# A nanobody interface on the UPF0225 protein FHX52_1342

The binder covers a surface of the Actinomycetes UPF0225 protein FHX52_1342 that includes an exposed strand, a pocket lined with aromatic side chains, and the C-terminal strand. It is a nanobody (VHH) that meets this surface with its three binding loops, CDR1 to CDR3, and some framework residues. All structures and outcomes here are computed rather than measured, with each effect inferred by comparing predicted interfaces.

Target sequence: MTLGGGSRVVPEGELCPCDSTLPYAACCGPLVAGERLASTAEQLMRSRYTAYAVGEALHGWRTWHPATRPERVTPDPATTWTGLTVLRVEGGGEDDETGVVEFVARWREPSAGRGARTGELHEVSRFGRRAGRWLYVDGDVG

Starting binder sequence: QVQLQESGGGLVQAGGSLRLSCAASGSISDYPEKGWYRQAPGKQREFVAISLGMFLLYAGSVKGRFTISRDNAKNTVYLQMNSLEPEDTAVYYCNVKRFSEEYWGQGTQVTVSA

Structure prediction before any mutation:
């Protein structure tokens, strides 16, 4: 665990950071821990958001499609993620090979000694299945 | 419309360092995708380092030698380039993007001599 911006432990029974209204342990927790694979693109997307929100960046890298994954990916340390709203899901079901998930992630950016800034990331994310696994391919951000 | 101006390029010996700056005429926090590309003579433009949503992304060609950062209060994106090699010689471009809205700077020349 790193000070100030590192990962945090999610208390037992706490609601999932992805705002599904389910407990973390019954939502993204098993996926972030690598104990279960996502059954749908939306499940994967929520688990990737949650992983970054709690500082578990390796989950994000491991679930990035190898064909599009950059050589090196690091979390942006200036961003604290504070909420998620899924706007649209197209495809990405248990029997699909591709999917699109459109979402808004809310963020806060603490400043050194001055007030925090808040905002939103709007993304249309594309997902593909490879060898039975859902993987993030790429996305358009706004 | 956002205007971007790169600075900090120049001539440097191999092994040296440079810090590129990209000053924006508007808020860079409105553009979740921002970063640096480069184009060497006779080659296609390639990405170098990008801040994209929740990530900082780096091309394999930079081999951990470059670091992207930003100062949202100054509307400026930076590229710290260490251990420069002759193959890093290129025009370096700043870019900001959200959905279909994309802006480029004019570029700054980086030349690395042997």
């Amino acid at each position: 665990m790193t000070l100030g911006g590192g990962s945090r432990v999610v208390p037992e029974g706490e609601l999932c950071p992805c705002d599904s209204t389910l407990p973390y342990a019954a939502c993204c927790g098993p996926l972030v821990a690598g104990e279960r694979l996502a059954s749908t693109a939306e499940q994967l997307m929520r688990s990737r958001y949650t992983a970054y929100a709690v500082g578990e960046a390796l989950h994000g890298w491991r679930t990035w499609h190898p064909a599009t994954r950059p050589e090196r990916v690091t979390p942006d340390p200036a961003t604290t993620w504070t909420g998620l709203t899924v706007l649209r899901v197209e495809g990405g079901g248990e029997d699909d090979e591709t999917g699109v998930v459109e979402f808004v992630a809310r963020w806060r950016e603490p400043s050194a000694g001055r007030g925090a800034r808040t905002g939103e990331l709007h993304e249309v994310s594309r997902f593909g299945r490879r060898a039975g696994r859902w993987l993030y391919v790429d996305g358009d951000v706004g | 419309q956002v205007q971007l101006q790169e600075s900090g390029g120049g001539l440097v010996q191999a092994g040296g360092s440079l810090r590129l700056s990209c000053a924006a005429s508007g808020s860079i926090s409105d553009y979740p995708e921002k970063g640096w590309y480069r184009q060497a003579p006779g080659k296609q433009r390639e990405f170098v380092a990008i801040s994209l949503g929740m990530f900082l992304l780096y091309a394999g060609s930079v081999k951990g030698r470059f670091t992207i950062s930003r100062d949202n209060a100054k509307n400026t994106v930076y590229l710290q380039m260490n251990s420069l090699e002759p193959e890093d010689t290129a025009v370096y471009y700043c870019n900001v993007k959200r959905f279909s809205e994309e802006y480029w700077g004019q570029g700054t020349q980086v030349t690395v001599s042997a």

Numbering is sequential along each chain and follows no antibody scheme. Every change is made in the binder, and each variant is built on and compared with the reference, the best design up to that point.

## CDR1 and CDR2

The first variant has proline in place of Glu33, threonine in place of Leu56 and phenylalanine in place of Tyr58. In the starting design, Glu33 grazes target Val141, Leu56 forms a backbone hydrogen bond with target Thr74 and rests on Asp76, and Tyr58 both pairs its backbone with and lies against target Arg72. The result is a large predicted loss. The binder cannot be placed reliably, so no single change can be blamed, although proline may distort CDR1 by restricting its backbone.

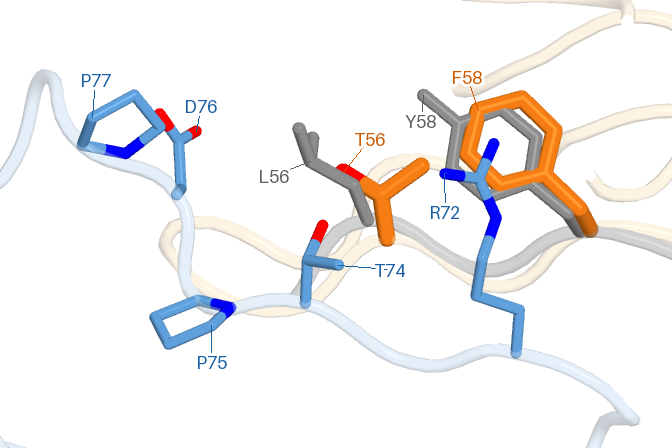
Threonine in place of Leu56 and phenylalanine in place of Tyr58, overlaid on the reference pose near target Arg72, Thr74 and Asp76, with old side chains gray, new ones orange and target residues blue. In every panel, a dashed line is a polar contact in that particular model; the text goes by what most predictions agree on, which may be fewer bonds.

Asparagine in place of Pro32 alters a CDR1 residue that sits against target Leu121, Val141 and Gly142. This change is predicted to be deleterious. No dependable binding arrangement emerges, perhaps because asparagine supplies neither the nonpolar ring nor the backbone constraint of proline.

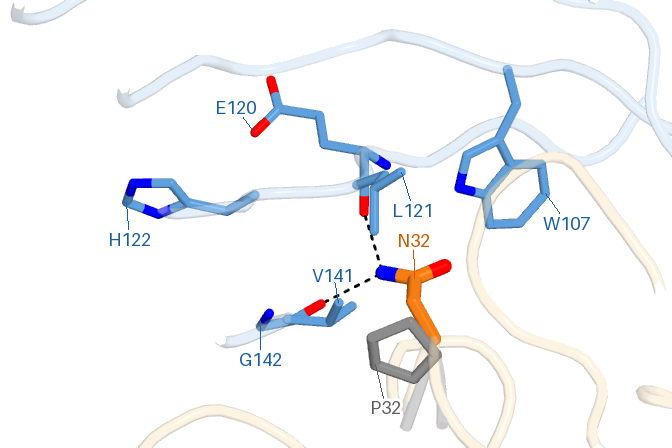
Asparagine in place of Pro32, with target Leu121, Val141 and Gly142.

In CDR2, glutamine in place of Phe55 removes a ring that contacts target Tyr52, Trp64 and Val73. The modelled interface improves, and this variant becomes the reference. Gln55 keeps those neighbours and adds a hydrogen bond to target Tyr52. Its methylene groups probably preserve enough packing while its amide offers a polar partner that phenylalanine cannot.

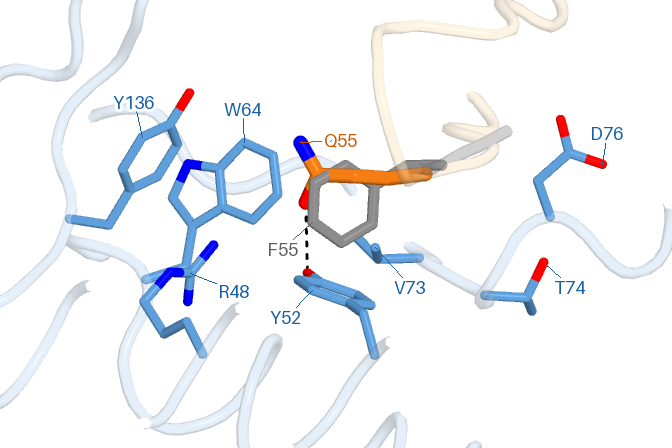
Glutamine in place of Phe55, with target Tyr52, Trp64 and Val73.

The next variant has leucine in place of Met54. The methionine occupies the aromatic pocket of target Tyr49, Tyr52 and Trp81, and its backbone bonds to that of target Asp76. There is a predicted loss, so Met54 stays. Leu54 retains the aromatic contacts and reaches target Leu121, but lacks the backbone bond. Branched leucine may adapt less readily than flexible methionine to the way the loop sits in this design.

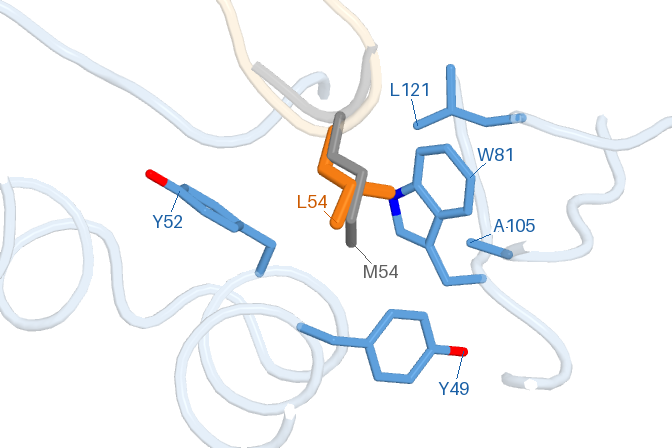
Leucine in place of Met54, with target Tyr49, Tyr52, Trp81 and Leu121.

## The exposed strand and the C-terminal strand

One variant combines leucine in place of Tyr58, isoleucine in place of Ala59 and tyrosine in place of Phe99. In the reference, Tyr58 makes backbone hydrogen bonds with target Glu71 and Arg72, while Ala59 only brushes Glu71. Phe99, in CDR3, lies along target Asp140, Val141 and Gly142 and pairs its backbone with Val141. The modelled interface deteriorates.

Tyr99 gains a hydrogen bond to target His122, and binder Ser29 and Ala73 make new contacts, but Ile59 remains peripheral. The backbone bonds from binder position 58 to target Glu71 and from Met54 to target Asp76 disappear. Poorer seating of CDR2 may outweigh the additions, though this variant cannot separate the changes.

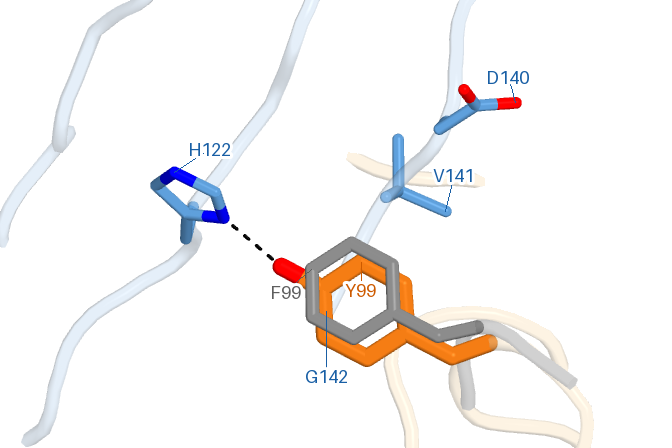
Tyrosine in place of Phe99 in the combined variant, with target His122, Asp140, Val141 and Gly142.

Tyrosine in place of Phe99 is then tested alone, on the ring that covers target Asp140 to Gly142. It is predicted to be about neutral, and the reference keeps phenylalanine. Tyr99 contacts and hydrogen-bonds to target His122, but gives up the Asp140 contact and the backbone bond to Val141. These effects plausibly cancel, which suggests that the preceding loss involves position 58 or 59.

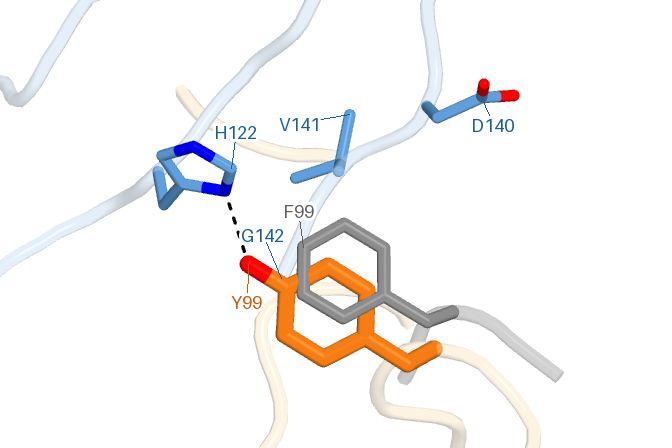
Tyrosine in place of Phe99 alone, with target His122, Asp140, Val141 and Gly142.

Isoleucine in place of Tyr58 changes only the residue that pairs with the backbone of target Glu71 and Arg72 and leans on Arg72. The change is predicted to be damaging. Like leucine before it, isoleucine keeps the Arg72 interactions and loses the bond to Glu71. A flat ring may support this stretch against the arginine better than a branched aliphatic side chain does.

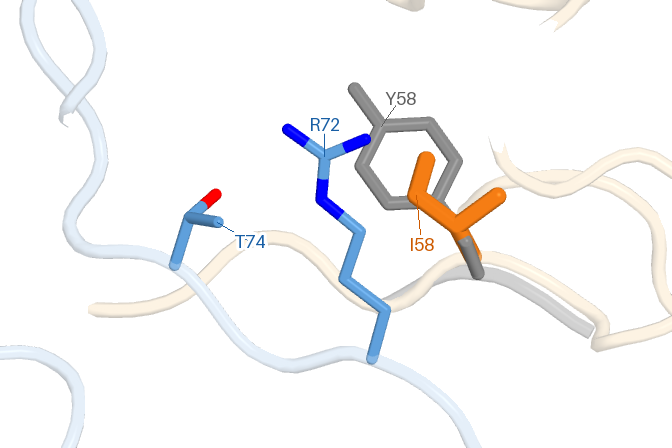
Isoleucine in place of Tyr58, with target Arg72 and Thr74.

Tryptophan in place of Phe99 again varies the ring lying on target Asp140, Val141 and Gly142. It brings a predicted gain and joins Gln55 in the reference. Trp99 preserves those contacts and the backbone bond to Val141 while extending to target His122 and Val124. The larger indole appears to cover more surface without the trade that tyrosine makes on its own.

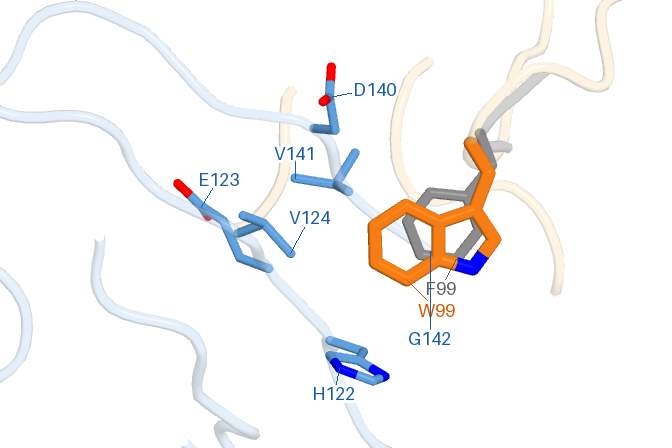
Tryptophan in place of Phe99, with target His122, Val124, Asp140, Val141 and Gly142.

## The aromatic pocket and its surroundings

With Trp99 present, leucine in place of Met54 is tried again. The methionine still contacts target Tyr49, Tyr52 and Trp81 and bonds to the Asp76 backbone. Once more the outcome is a predicted loss. This time Leu54 keeps the backbone bond but leaves both tyrosines, lying against target Thr79, Trp81 and Trp107. Binder Leu56 also loses its contact with target Asp76, and binder Asn72 its hydrogen bond to target Glu109. The backbone bond therefore cannot explain both leucine results, and an imperfect fit in the pocket seems more likely.

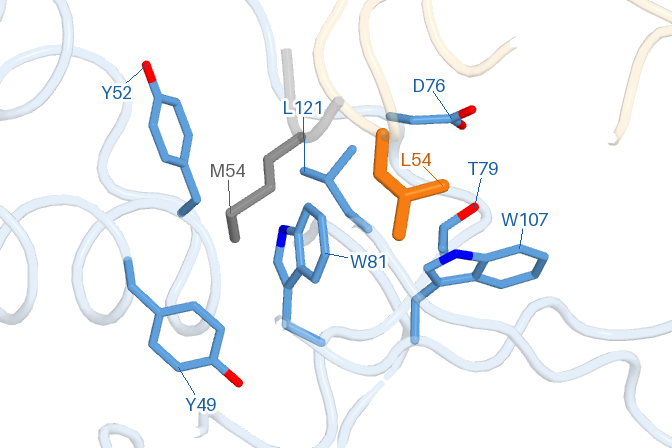
Leucine in place of Met54, with target Tyr49, Tyr52, Asp76, Thr79, Trp81 and Trp107.

Another variant carries leucine in place of Glu33, alanine in place of Leu56 and glutamate in place of Tyr58. Glu33 lies at the fringe of target Val141, while Leu56 and Tyr58 pair with the backbone of target Thr74 and Arg72 and rest on Asp76 and Arg72, respectively. The combination is predicted to be strongly deleterious. It yields no trustworthy complex from which to read contacts. Reduced side-chain cover along the strand may contribute, as may the removal of Glu33.

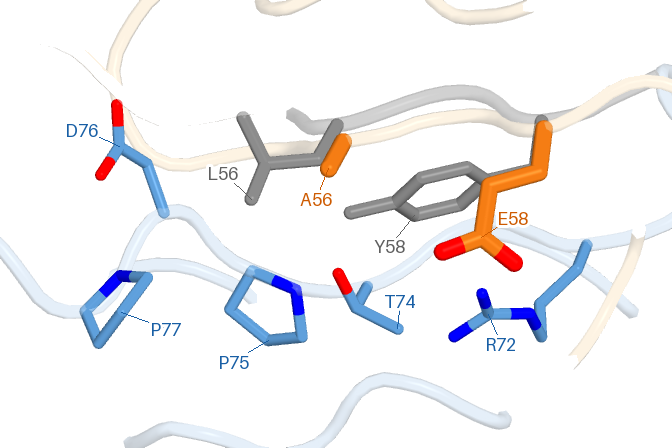
Alanine in place of Leu56 and glutamate in place of Tyr58, overlaid on the reference pose near target Arg72, Thr74 and Asp76.

Valine in place of Pro32 revisits the contact with target Leu121, Val141 and Gly142. The predicted loss is large, and the position of the binder becomes uncertain. Since neither polar asparagine nor nonpolar valine substitutes for proline, its ring shape or its hold on the CDR1 backbone probably matters more than hydrophobicity alone.

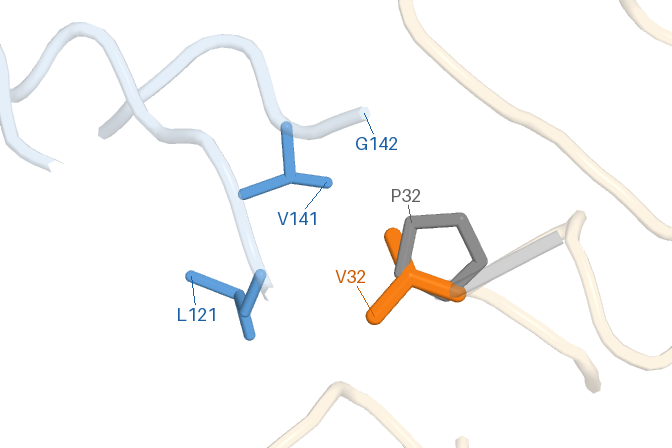
Valine in place of Pro32, with target Leu121, Val141 and Gly142.

The next variant has isoleucine in place of Ser29, leucine in place of Met54 and alanine in place of Leu57. Ser29 scarcely reaches target Arg117, Met54 sits among target Tyr49, Tyr52 and Trp81, and Leu57 covers target Trp64, Pro70 and Val73. Together the changes are predicted to be advantageous, and all three enter the reference.

Ile29 lies against target Trp107 and Arg117. Leu54 lacks the backbone bond to target Asp76, but keeps the aromatic contacts and adds Phe103 and Leu121. Ala57 touches only target Pro70. Elsewhere, binder Leu52 leaves target Val141, and binder Arg70 loses its salt bridge to target Glu109. Because Leu54 alone is twice unfavorable, the gain seems to depend on its companions. Ile29 may add useful nonpolar contact, and the smaller Ala57 may let CDR2 settle further into the pocket, but neither is tested separately.

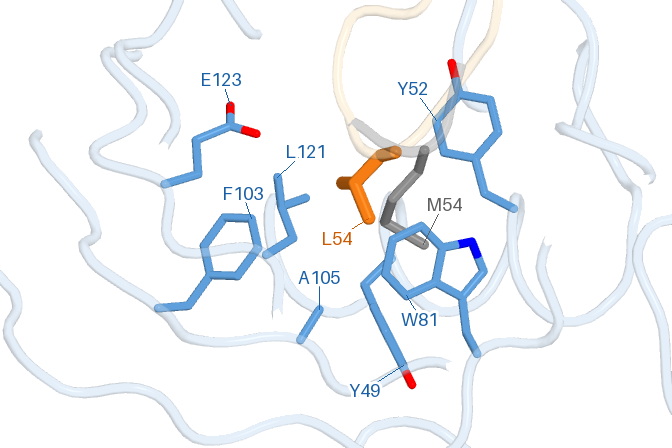
Leucine in place of Met54 in the combined variant, with target Tyr49, Tyr52, Trp81, Phe103 and Leu121.

## The tip of CDR2

Asparagine in place of Leu52, methionine in place of Gly53 and tyrosine in place of Leu56 are introduced together. Leu52 now rests on target Trp64, Gly53 skims target Trp81 and Leu121, and Leu56 bonds to target Thr74 and contacts Asp76. The modelled interface deteriorates sharply.

Asn52 loses the Trp64 contact, whereas Tyr56 keeps the interactions of leucine. Met53 meets target Trp81, Trp107 and Leu121, and its backbone bonds to Thr79. Binder Leu54 gains the backbone bond to target Asp76 but leaves Tyr49, and the salt bridge from binder Arg70 to target Glu109 returns. The added contacts do not account for so large a loss. Bulk at position 53 may displace the loop, or asparagine may suit the nonpolar surroundings poorly.

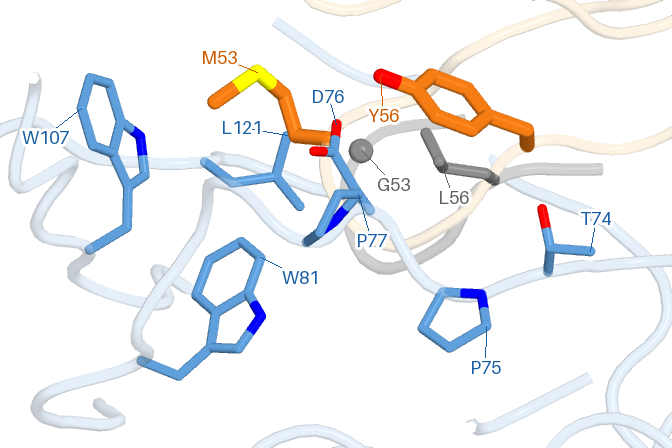
Tyrosine in place of Leu56 and methionine in place of Gly53, with target Thr74, Asp76, Trp81, Trp107 and Leu121.

A further variant has valine in place of Ile29, proline in place of Gly53 and methionine in place of Leu54. Ile29 contacts target Trp107 and Arg117, Gly53 lies just within reach of target Trp81 and Leu121, and Leu54 fills the aromatic pocket. This set is predicted to be highly damaging. Val29 loses Arg117, Pro53 presses on Trp81 and Leu121, and Met54 recovers the backbone bond to target Asp76 but misses Phe103. Both variants that replace Gly53 fare badly, so the loop may need the conformational freedom of glycine, although other changes accompany it each time.

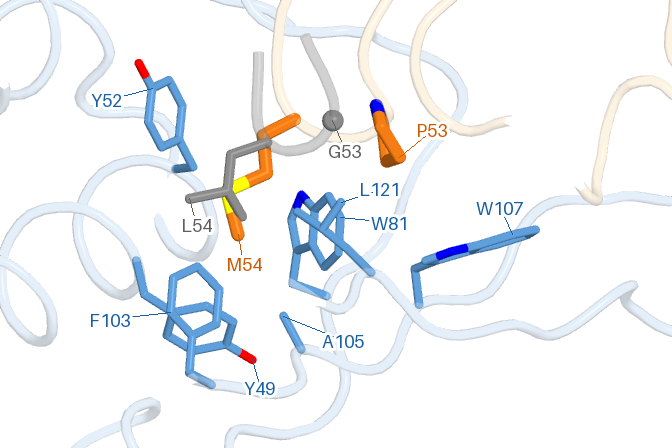
Methionine in place of Leu54 and proline in place of Gly53, with target Tyr49, Tyr52, Trp81, Phe103 and Leu121.

Glycine in place of Leu52, aspartate in place of Leu54 and tryptophan in place of Tyr58 alter the contacts with target Trp64, the aromatic pocket and target Arg72, respectively. A large predicted loss follows, with no well-defined placement of the binder. Burying a charged aspartate among aromatic rings is a plausible cause, but its effect cannot be separated from those of the other changes.

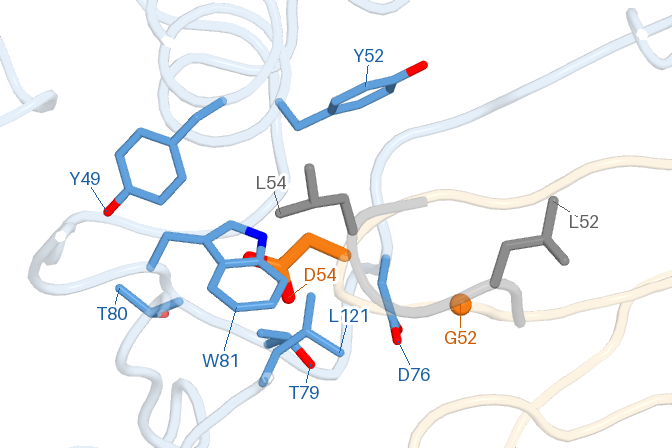
Aspartate in place of Leu54 and glycine in place of Leu52, overlaid on the reference pose near target Tyr49, Tyr52, Trp81 and Leu121.

## The interface as a whole

The best design overall carries Ile29, Leu54, Gln55, Ala57 and Trp99. It shows a large predicted gain over the starting design, and its interface is modelled with confidence.

Final binder sequence: QVQLQESGGGLVQAGGSLRLSCAASGSIIDYPEKGWYRQAPGKQREFVAISLGLQLAYAGSVKGRFTISRDNAKNTVYLQMNSLEPEDTAVYYCNVKRWSEEYWGQGTQVTVSA

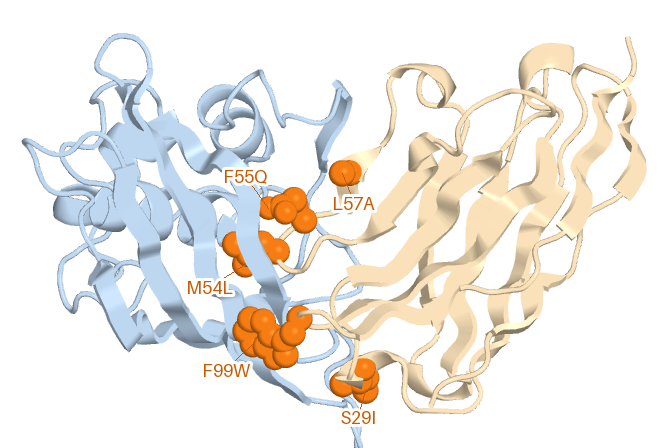
The final complex, with the target pale blue, the binder pale orange and the side chains that differ from the start as orange spheres.

The predictions favor a binder whose CDR2 pairs its backbone with target Arg72 and Thr74, through Tyr58 and Leu56, and places a nonpolar residue 54 in the aromatic pocket. Methionine is preferred there when that position alone varies, while leucine works in the company of Ile29 and Ala57. Position 55 favors glutamine, which can both pack and hydrogen-bond to target Tyr52. At the target's C-terminal strand, the models favor proline at binder position 32 and a broad tryptophan ring at 99 that keeps the backbone bond to target Val141.

The predictions argue against replacing Pro32 or putting a branched aliphatic residue at position 58. Less certainly, since the evidence comes from combined changes, they also disfavor replacing Glu33, Leu52, Gly53 or Leu56 in the binder, or placing a charge in the target's aromatic pocket.